User: My target is the regulatory protein RecX from Actinomycetes: MTGRDDPQISEKDHGDPAARARQVCLRLLTLAPRTRAQLADGLRKRGIPDEAIHEVLDRFEEVGLIDDAAFARAWVESRHYSRGLAGRALSAELKQRGVAAEEIRAAIDERLDPEAEVAAARRLVERRLAGSRGLPAEQRTRRLAGMLARKGYPPGLAFRVIREAMEAEGEAAFPEDEPSFEEADPDTE

My starting nanobody is: QVQLQESGGGLVQAGGSLRLSCAASGTITGRTIMGWYRQAPGKQREWVAGIAIGGLSAYADFVKGRFTISRDNAKNTVFLQMNSLKPEDTAVYYCNRGELYNPGGDAPWGKGTQVTVSS

Predicted structure:
């Protein structure tokens, strides 16, 4: 019993799939910057066949409407500046967004030089240094190293920066008091 | 640096029409996607329509059929023809480039152009 008419799904979306793909890509791109992989996923979710997806995205790349290398460069600059992320973390975020490994490596090499990386690590450690002051040095080092590892800094750089910051803190915590004259320097000759 | 300036807004009765213009100055690539956005009081800014080089366009579901986006590449100007206006279209309308990631944060917005649709 009960043959309920299902209303026939409208056929108005079975026009040229490449034309539909171009319209969807334009809408997605005017909402936010997208990688090729993000656009491909959006098109698949809308039922567009892979052949049309590749045809349209190849054309969009050719004419510059998508550019994963430019996306990666902008991402590296923005996330390093705003969040202090370094190579490994930047690579993971870009890989998650579907950027090819070659383009990730090129963007990091171009935009994140070794001295900027060291300076960023120092700033991150200095901001967090006081929060662990009551702990044993080994435990402070482990906490700070974990934070730098999560932000993508190499372990060797991380331990060096932490050691230098803790040594500088020790000197600041025990400055040469003006009133204290114990242990005056012996005469120079 | 590209500066964008919106114009063409105003007060119009429901059912009326307006044509908005977005003029760009400075250097702009031929591969830019231009978009129109709007913001009503107390609401988030929302995308209305977009257009790419070559004239390909797309519209938000709420405005399709009433608005038409077009582009004059020689004058570096984008237009939004708005027909059959409704009071709910009342908003400040902005144009912007909506396609490339901007590492300096949000893309700068212009002052926009006010559209007010009376009953």
């Amino acid at each position: 019993m009960t043959g309920r008419d299902d209303p026939q799904i409208s056929e108005k979306d079975h026009g040229d799939p490449a034309a539909r793909a171009r319209q969807v890509c334009l809408r997605l791109l005017t909402l936010a910057p997208r990688t090729r992989a993000q656009l491909a996923d959006g098109l698949r979710k809308r039922g567009i066949p892979d052949e049309a997806i590749h045809e349209v995205l190849d054309r969009f790349e050719e004419v510059g409407l998508i550019d994963d290398a430019a996306f990666a460069r902008a991402w590296v600059e923005s996330r390093h500046y705003s969040r202090g992320l370094a190579g490994r973390a930047l690579s993971a975020e870009l890989k998650q967004r579907g950027v090819a490994a070659e383009e990730i490596r090129a963007a990091i090499d171009e935009r994140l030089d070794p001295e900027a990386e060291v300076a960023a690590a120092r700033r991150l450690v200095e901001r967090r240094l006081a929060g662990s002051r009551g702990l044993p040095a080994e435990q402070r080092t482990r906490r700070l190293a974990g934070m730098l590892a999560r932000k993508g800094y190499p372990p060797g750089l991380a331990f060096r920066v932490i050691r230098e910051a803790m040594e500088a803190e020790g000197e600041a915590a025990f400055p040469e008091d003006e009133p204290s004259f114990e242990e005056a320097d012996p005469d120079t000759e | 640096q590209v500066q964008l300036q919106e114009s063409g807004g105003g007060l119009v009765q429901a059912g009326g029409s307006l044509r908005l213009s977005c003029a760009a100055s400075g250097t702009i690539t031929g591969r830019t996607i231009m978009g129109w956005y709007r913001q009503a009081p107390g609401k988030q800014r929302e995308w209305v329509a977009g257009i790419a080089i070559g004239g390909l366009s797309a519209y938000a579901d709420f405005v399709k059929g009433r608005f038409t986006i077009s582009r004059d590449n020689a004058k570096n100007t984008v237009f939004l023809q708005m027909n059959s206006l409704k009071p709910e279209d009342t908003a400040v309308y902005y144009c912007n480039r909506g396609e490339l990631y901007n590492p300096g944060g949000d893309a700068p917005w212009g002052k926009g152009t006010q559209v007010t649709v009376s009953s």

How does it sit on the target?

Advisor: All structures and binding changes here are computed, not measured. Numbering is sequential along each chain.

The binder's I33, A52, L56 and A58 cover a largely hydrophobic target patch around L26, L29, F60 and L65. In the framework, W47 rests on target R27, T30 and L31, Y37 hydrogen-bonds to T30's backbone, and D61 forms a salt bridge with R27. CDR3 reaches target P33 and A74.

User: Binder A52 touches target L65, S57's backbone hydrogen-bonds to target Q23, and G98 has no stable contact. Is mutating A to M at position 52, S to T at 57 and G to E at 98 enhancing, neutral or detrimental?

Advisor: Detrimental, by prediction, and no reliable pose emerges. Methionine may crowd target L65, though any of the three could be responsible.

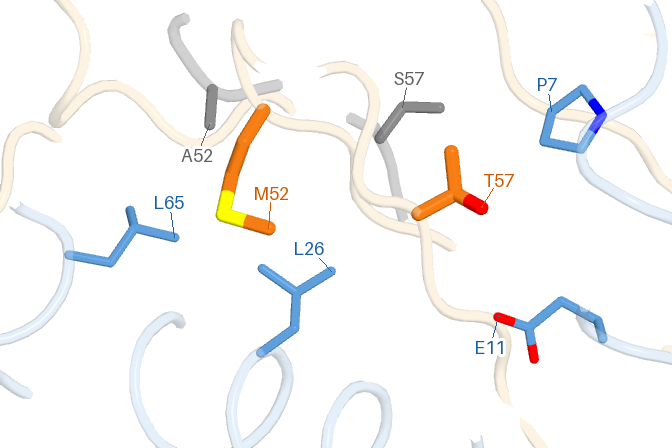
S to T at 57 and A to M at 52 near target L26 and L65, with old side chains gray, new ones orange and target residues blue. These views use one predicted model apiece and draw its polar contacts as dashes; the text goes by what most predictions agree on, which may be fewer bonds.

User: Binder I33 contacts target L26, L29, T30 and L65; G50 grazes L26 and T30; L56 meets R22, L26 and F60. How do you rate I to A at position 33, G to E at 50 and L to T at 56?

Advisor: Strongly negative, the predictions say. The variant has no dependable placement. Shrinking two hydrophobic side chains while adding a charge beside target L26 plausibly undermines the patch.

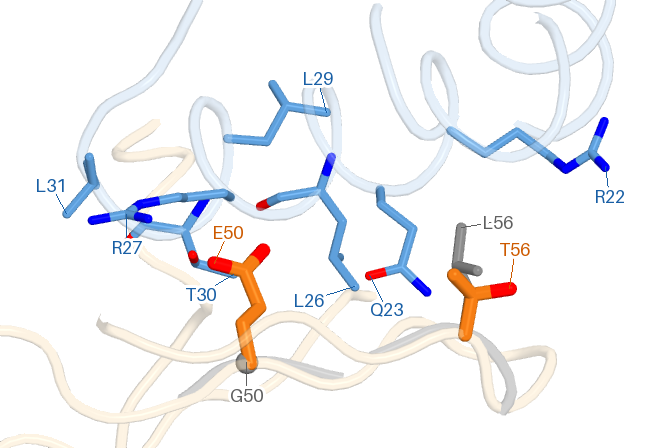
L to T at 56 and G to E at 50, overlaid on the earlier pose near target R22, L26 and T30.

User: Binder A58 sits on target L26, and Y101 on target P33. If I introduce A to Y at position 58 and Y to F at 101, does binding go down?

Advisor: Yes, predicted binding drops sharply, with no trustworthy pose. Tyrosine may be too bulky at 58, but this pair doesn't separate the effects.

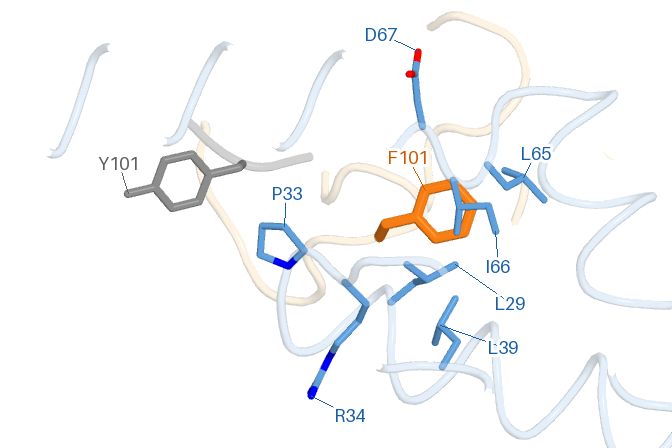
Y to F at 101, overlaid on the earlier pose near target P33, L65 and D67.

User: Would G to P at position 50, Y to I at 101 and P to Y at 103 hurt? The glycine brushes target L26 and T30, while the others touch P33 and A74, respectively.

Advisor: Yes, they're predicted to hurt. The pose is uncertain, so contacts can't explain why. Proline might distort the strand at 50, and either CDR3 mutation could contribute.

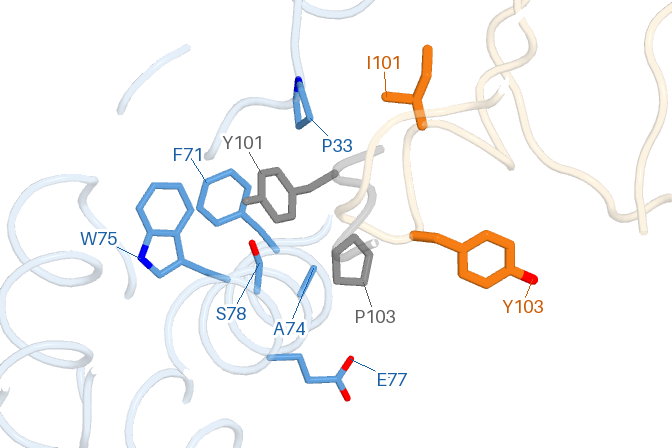
Y to I at 101 and P to Y at 103, overlaid on the earlier pose near target P33, F71 and A74.

User: Binder L56 lies against target R22, L26 and F60, and A58 against L26. Would L to M at position 56 and A to S at 58 strengthen the grip?

Advisor: No, modelled binding stays roughly where it was, so the starting design remains the incumbent. M56 keeps leucine's partners and S58 adds target Q23, but the pose shifts and binder Y37 and S57 lose their hydrogen bonds. These conservative replacements seem tolerated.

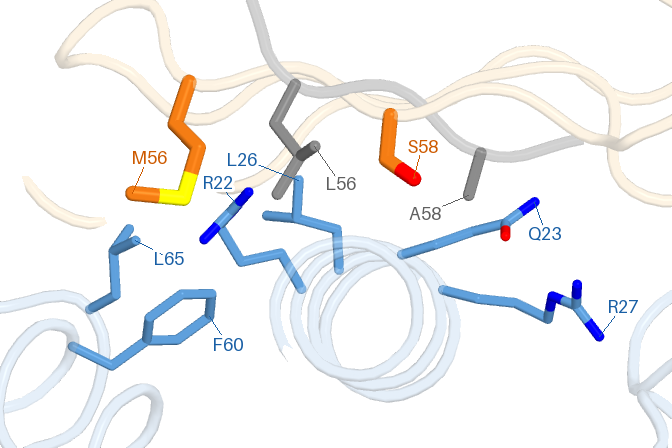
L to M at 56 and A to S at 58 near target R22, Q23, L26 and F60.

User: Classify A to W at position 58 alone, replacing the alanine against target L26.

Advisor: Detrimental in the prediction, with no convincing pose. This isolates position 58 and suggests there is too little room against the target helix for a large ring.

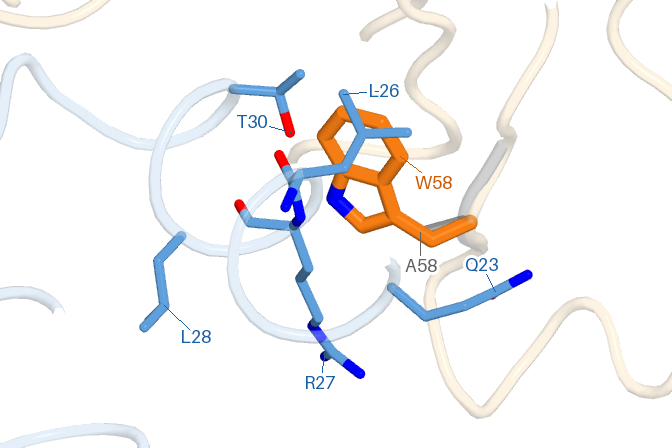
A to W at 58, overlaid on the earlier pose near target Q23, L26 and R27.

User: Rate I to E at position 33 with A to L at 52. Both original residues touch target L65, and the isoleucine also covers L26, L29 and T30.

Advisor: Predicted to be strongly negative, without a reliable pose. Burying glutamate among leucines is probably costly, and a larger residue at 52 may add crowding.

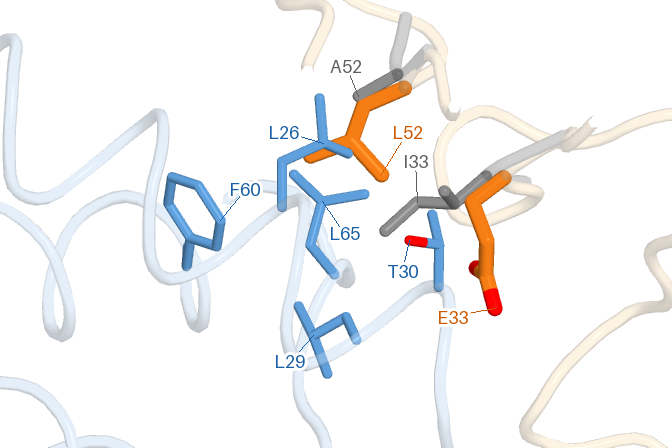
I to E at 33 and A to L at 52, overlaid on the earlier pose near target L26, L29 and L65.

User: Binder I51 skims target L26, A58 rests on it, and Y59 lacks a steady partner. With I to R at position 51, A to I at 58 and Y to H at 59, does binding fall?

Advisor: Yes, computed binding falls steeply, and the placement is unresolved. Bulk at 58 is again a suspect, while arginine at 51 might disturb the nanobody's own core.

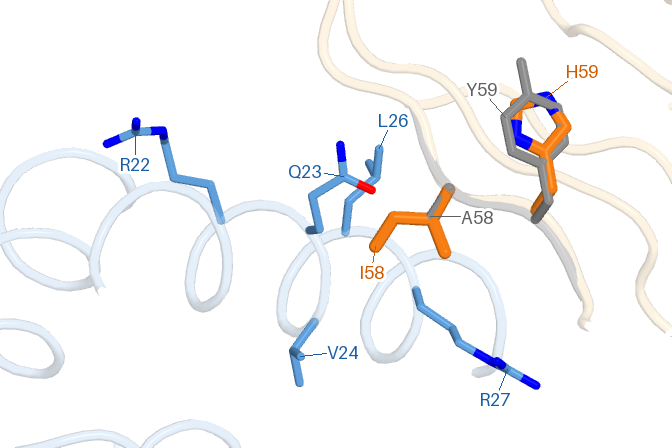
A to I at 58 and Y to H at 59, overlaid on the earlier pose near target Q23, L26 and R27.

User: Binder P103 touches target A74. Would P to F at position 103 hurt how it sticks?

Advisor: No, it's expected to help, and this variant becomes the incumbent. F103 nestles among target P33, F71, A74, W75 and S78, apparently filling a partly aromatic pocket that proline only borders. Elsewhere, binder Y37 trades its hydrogen bond for packing against target T30, and W47 leaves target T30 and L31 for Q23.

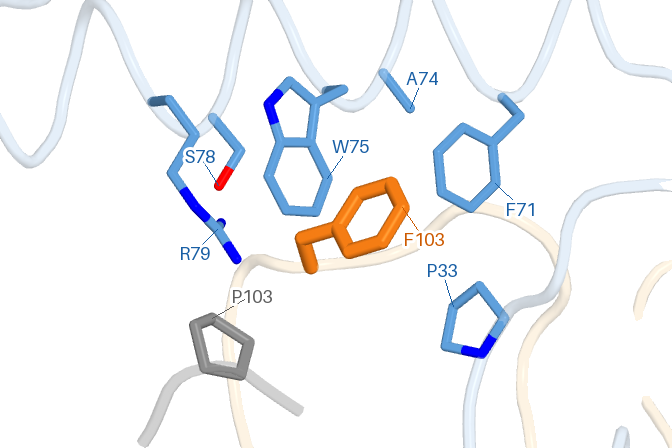
P to F at 103 near target P33, F71, A74 and W75, with the old binder overlaid on the new pose.

User: With binder F103 in that pocket, would F to L at position 103 strengthen the grip?

Advisor: No, it weakens the predicted grip, so F103 stays. Leucine loses target S78, though its backbone hydrogen-bonds to R79. Binder R31 gains a salt bridge to target D67, while Y101 loses its hold on target L65 and D67. A broad ring probably fills the pocket and supports the loop better.

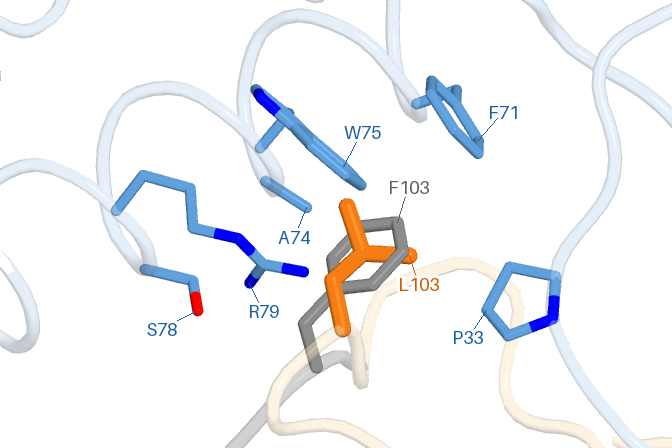
F to L at 103 near target F71, W75, S78 and R79.

User: In the incumbent, Y101 hydrogen-bonds to the backbone of target L65 and D67 and touches D67, A70 and F71. Binder I53 has no lasting contact. Classify I to S at position 53 with Y to F at 101.

Advisor: Enhancing, as modelled, and both carry forward. F101 gives up those hydrogen bonds but lies against target I66, D67, A70 and F71. Binder R31 gains a salt bridge to target D67 and a hydrogen bond to G64's backbone. Losing the hydroxyl may let the ring settle better, though S53 could contribute. The earlier setback involving F101 may therefore reflect its companion Y58, or the different loop.

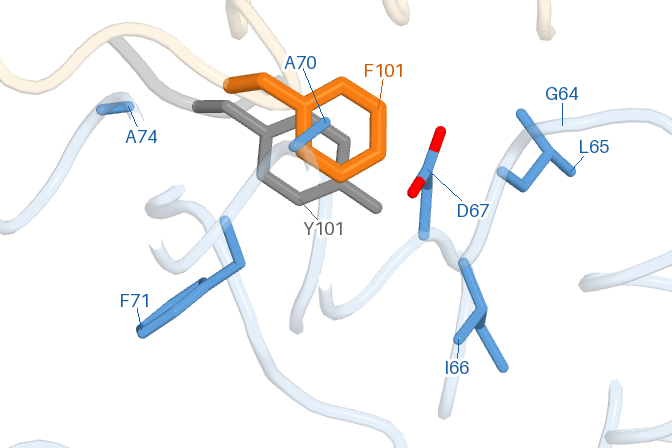
Y to F at 101 near target I66, D67, A70 and F71.

User: Binder G50 now grazes target L26, L56 touches target F60, and D106 has no regular partner. Rate G to A at position 50, L to I at 56 and D to R at 106.

Advisor: Positive, by prediction, and all three join the incumbent. A50 meets target L26, I56 spans L26, F60 and L65, and R106 hydrogen-bonds to T30's backbone. Binder Y37 switches from packing to hydrogen-bonding with target T30, while R31 loses its bond to target G64. Snugger hydrophobic packing and new polar contacts may both help.

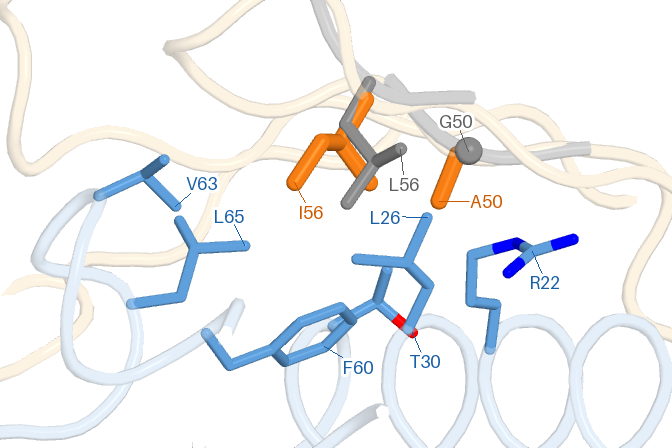
L to I at 56 and G to A at 50 near target L26, F60 and L65.

User: Binder F101 and F103 occupy their sites around target F71, while N102 brushes target P33 and A74. If I introduce F to I at position 101, N to Y at 102 and F to Q at 103, does binding go down?

Advisor: Yes, it's predicted to drop. I101 only grazes target P33, Y102 stays peripheral, and Q103 has no stable contact. Binder I56 and L100 also lose target L65 and L29, respectively. Removing both phenylalanines probably unseats CDR3.

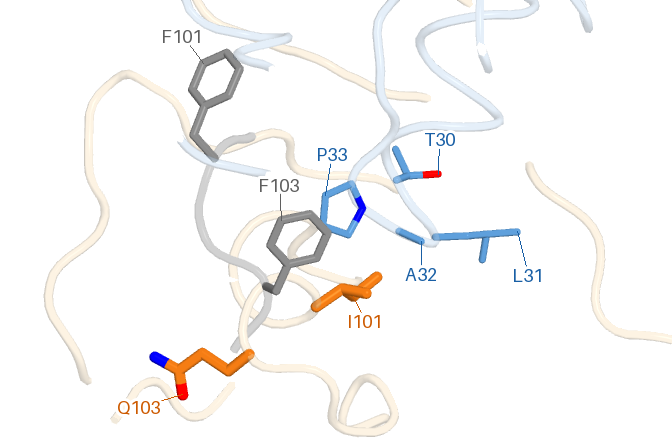
F to I at 101 and F to Q at 103 near target T30 and P33, with the old binder overlaid on the new pose.

User: Binder G54 and N96 lightly touch target R59 and T30, respectively, and binder Y59's backbone hydrogen-bonds to target Q23. Would G to R at position 54, Y to D at 59 and N to S at 96 hurt?

Advisor: No real effect is predicted, so the incumbent stands. R54 skims target V63, S96 has no steady contact, and D59 keeps the backbone bond. These side chains appear marginal to the interface.

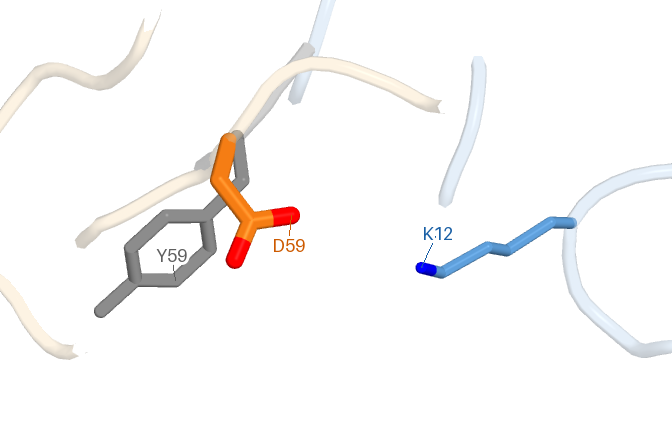
Y to D at 59 with target K12.

User: Binder F103 contacts target P33, F71, A74, W75 and S78. Would F to Y at position 103 strengthen the grip?

Advisor: No, the modelled grip weakens. Tyrosine keeps the same partners, although binder I56 loses target L65. The pocket contacts don't explain the decline; perhaps the hydroxyl is costly to bury.

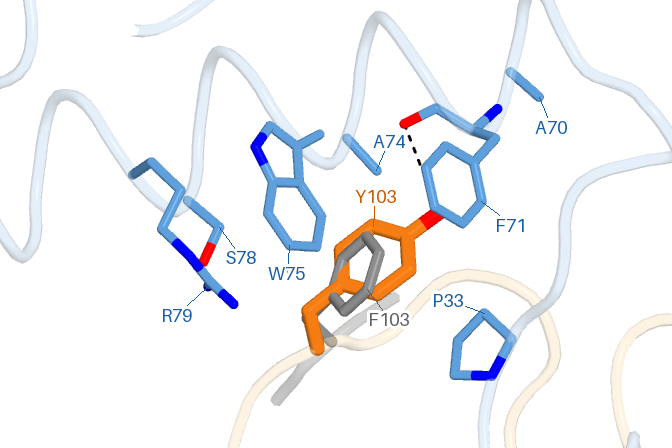
F to Y at 103 near target P33, F71, W75 and S78.

User: Classify Y to D at position 59 with N to S at 96, leaving 54 alone. The tyrosine's backbone bonds to target Q23, and the asparagine grazes target T30.

Advisor: Neutral, as computed, so neither is kept. Both contacts persist, though binder Y37 loses its hydrogen bond to target T30. Position 59 probably tolerates the swap because it binds through its backbone.

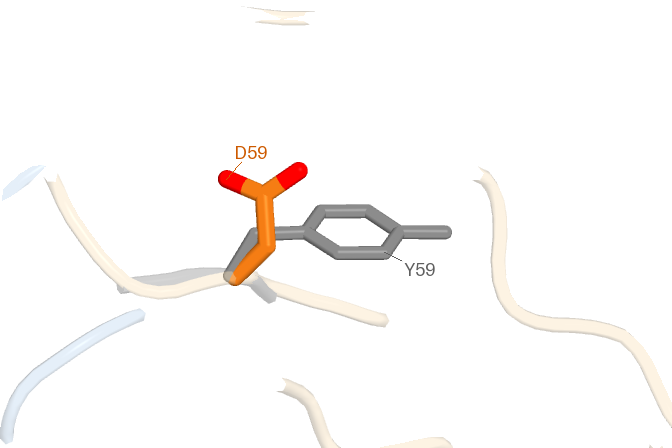
Y to D at 59, with no target residue close enough to draw.

User: Which design is best overall?

Advisor: The incumbent, carrying A50, S53, I56, F101, F103 and R106, is predicted to bind far better than the start, with a confidently modelled interface: QVQLQESGGGLVQAGGSLRLSCAASGTITGRTIMGWYRQAPGKQREWVAAIASGGISAYADFVKGRFTISRDNAKNTVFLQMNSLKPEDTAVYYCNRGELFNFGGRAPWGKGTQVTVSS

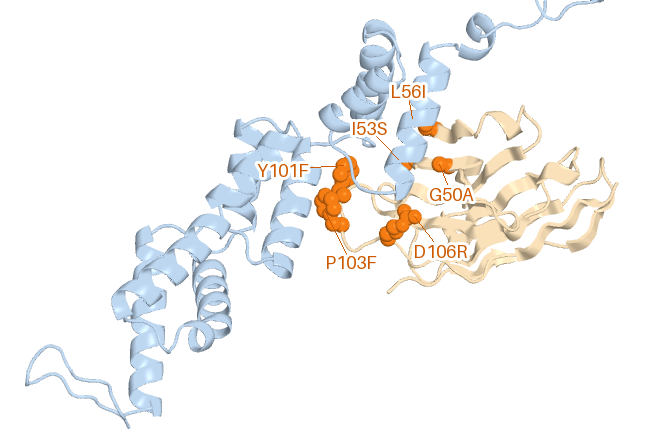
The final complex, with the target pale blue, the binder pale orange and mutated side chains as orange spheres.

User: What does this target want from a binder?

Advisor: The predictions favor covering two hydrophobic areas. Around target L26, L29, F60 and L65, they favor aliphatic side chains at binder 33 and 56, with small residues at 50, 52 and 58. Around target F71, they favor phenylalanines at binder 101 and 103. The evidence is cleanest at 103, where phenylalanine beats proline, leucine and tyrosine individually. Hydrogen bonds border this packing, from binder Y37 and R106 to target T30, and from binder D61 and the backbone at 59 to target Q23.

The predictions argue against bulk at 58 and against stripping the rings from CDR3. Less certainly, because those mutations come in groups, they disfavor charge at 33, 50 or 51, proline at 50, and larger residues at 52.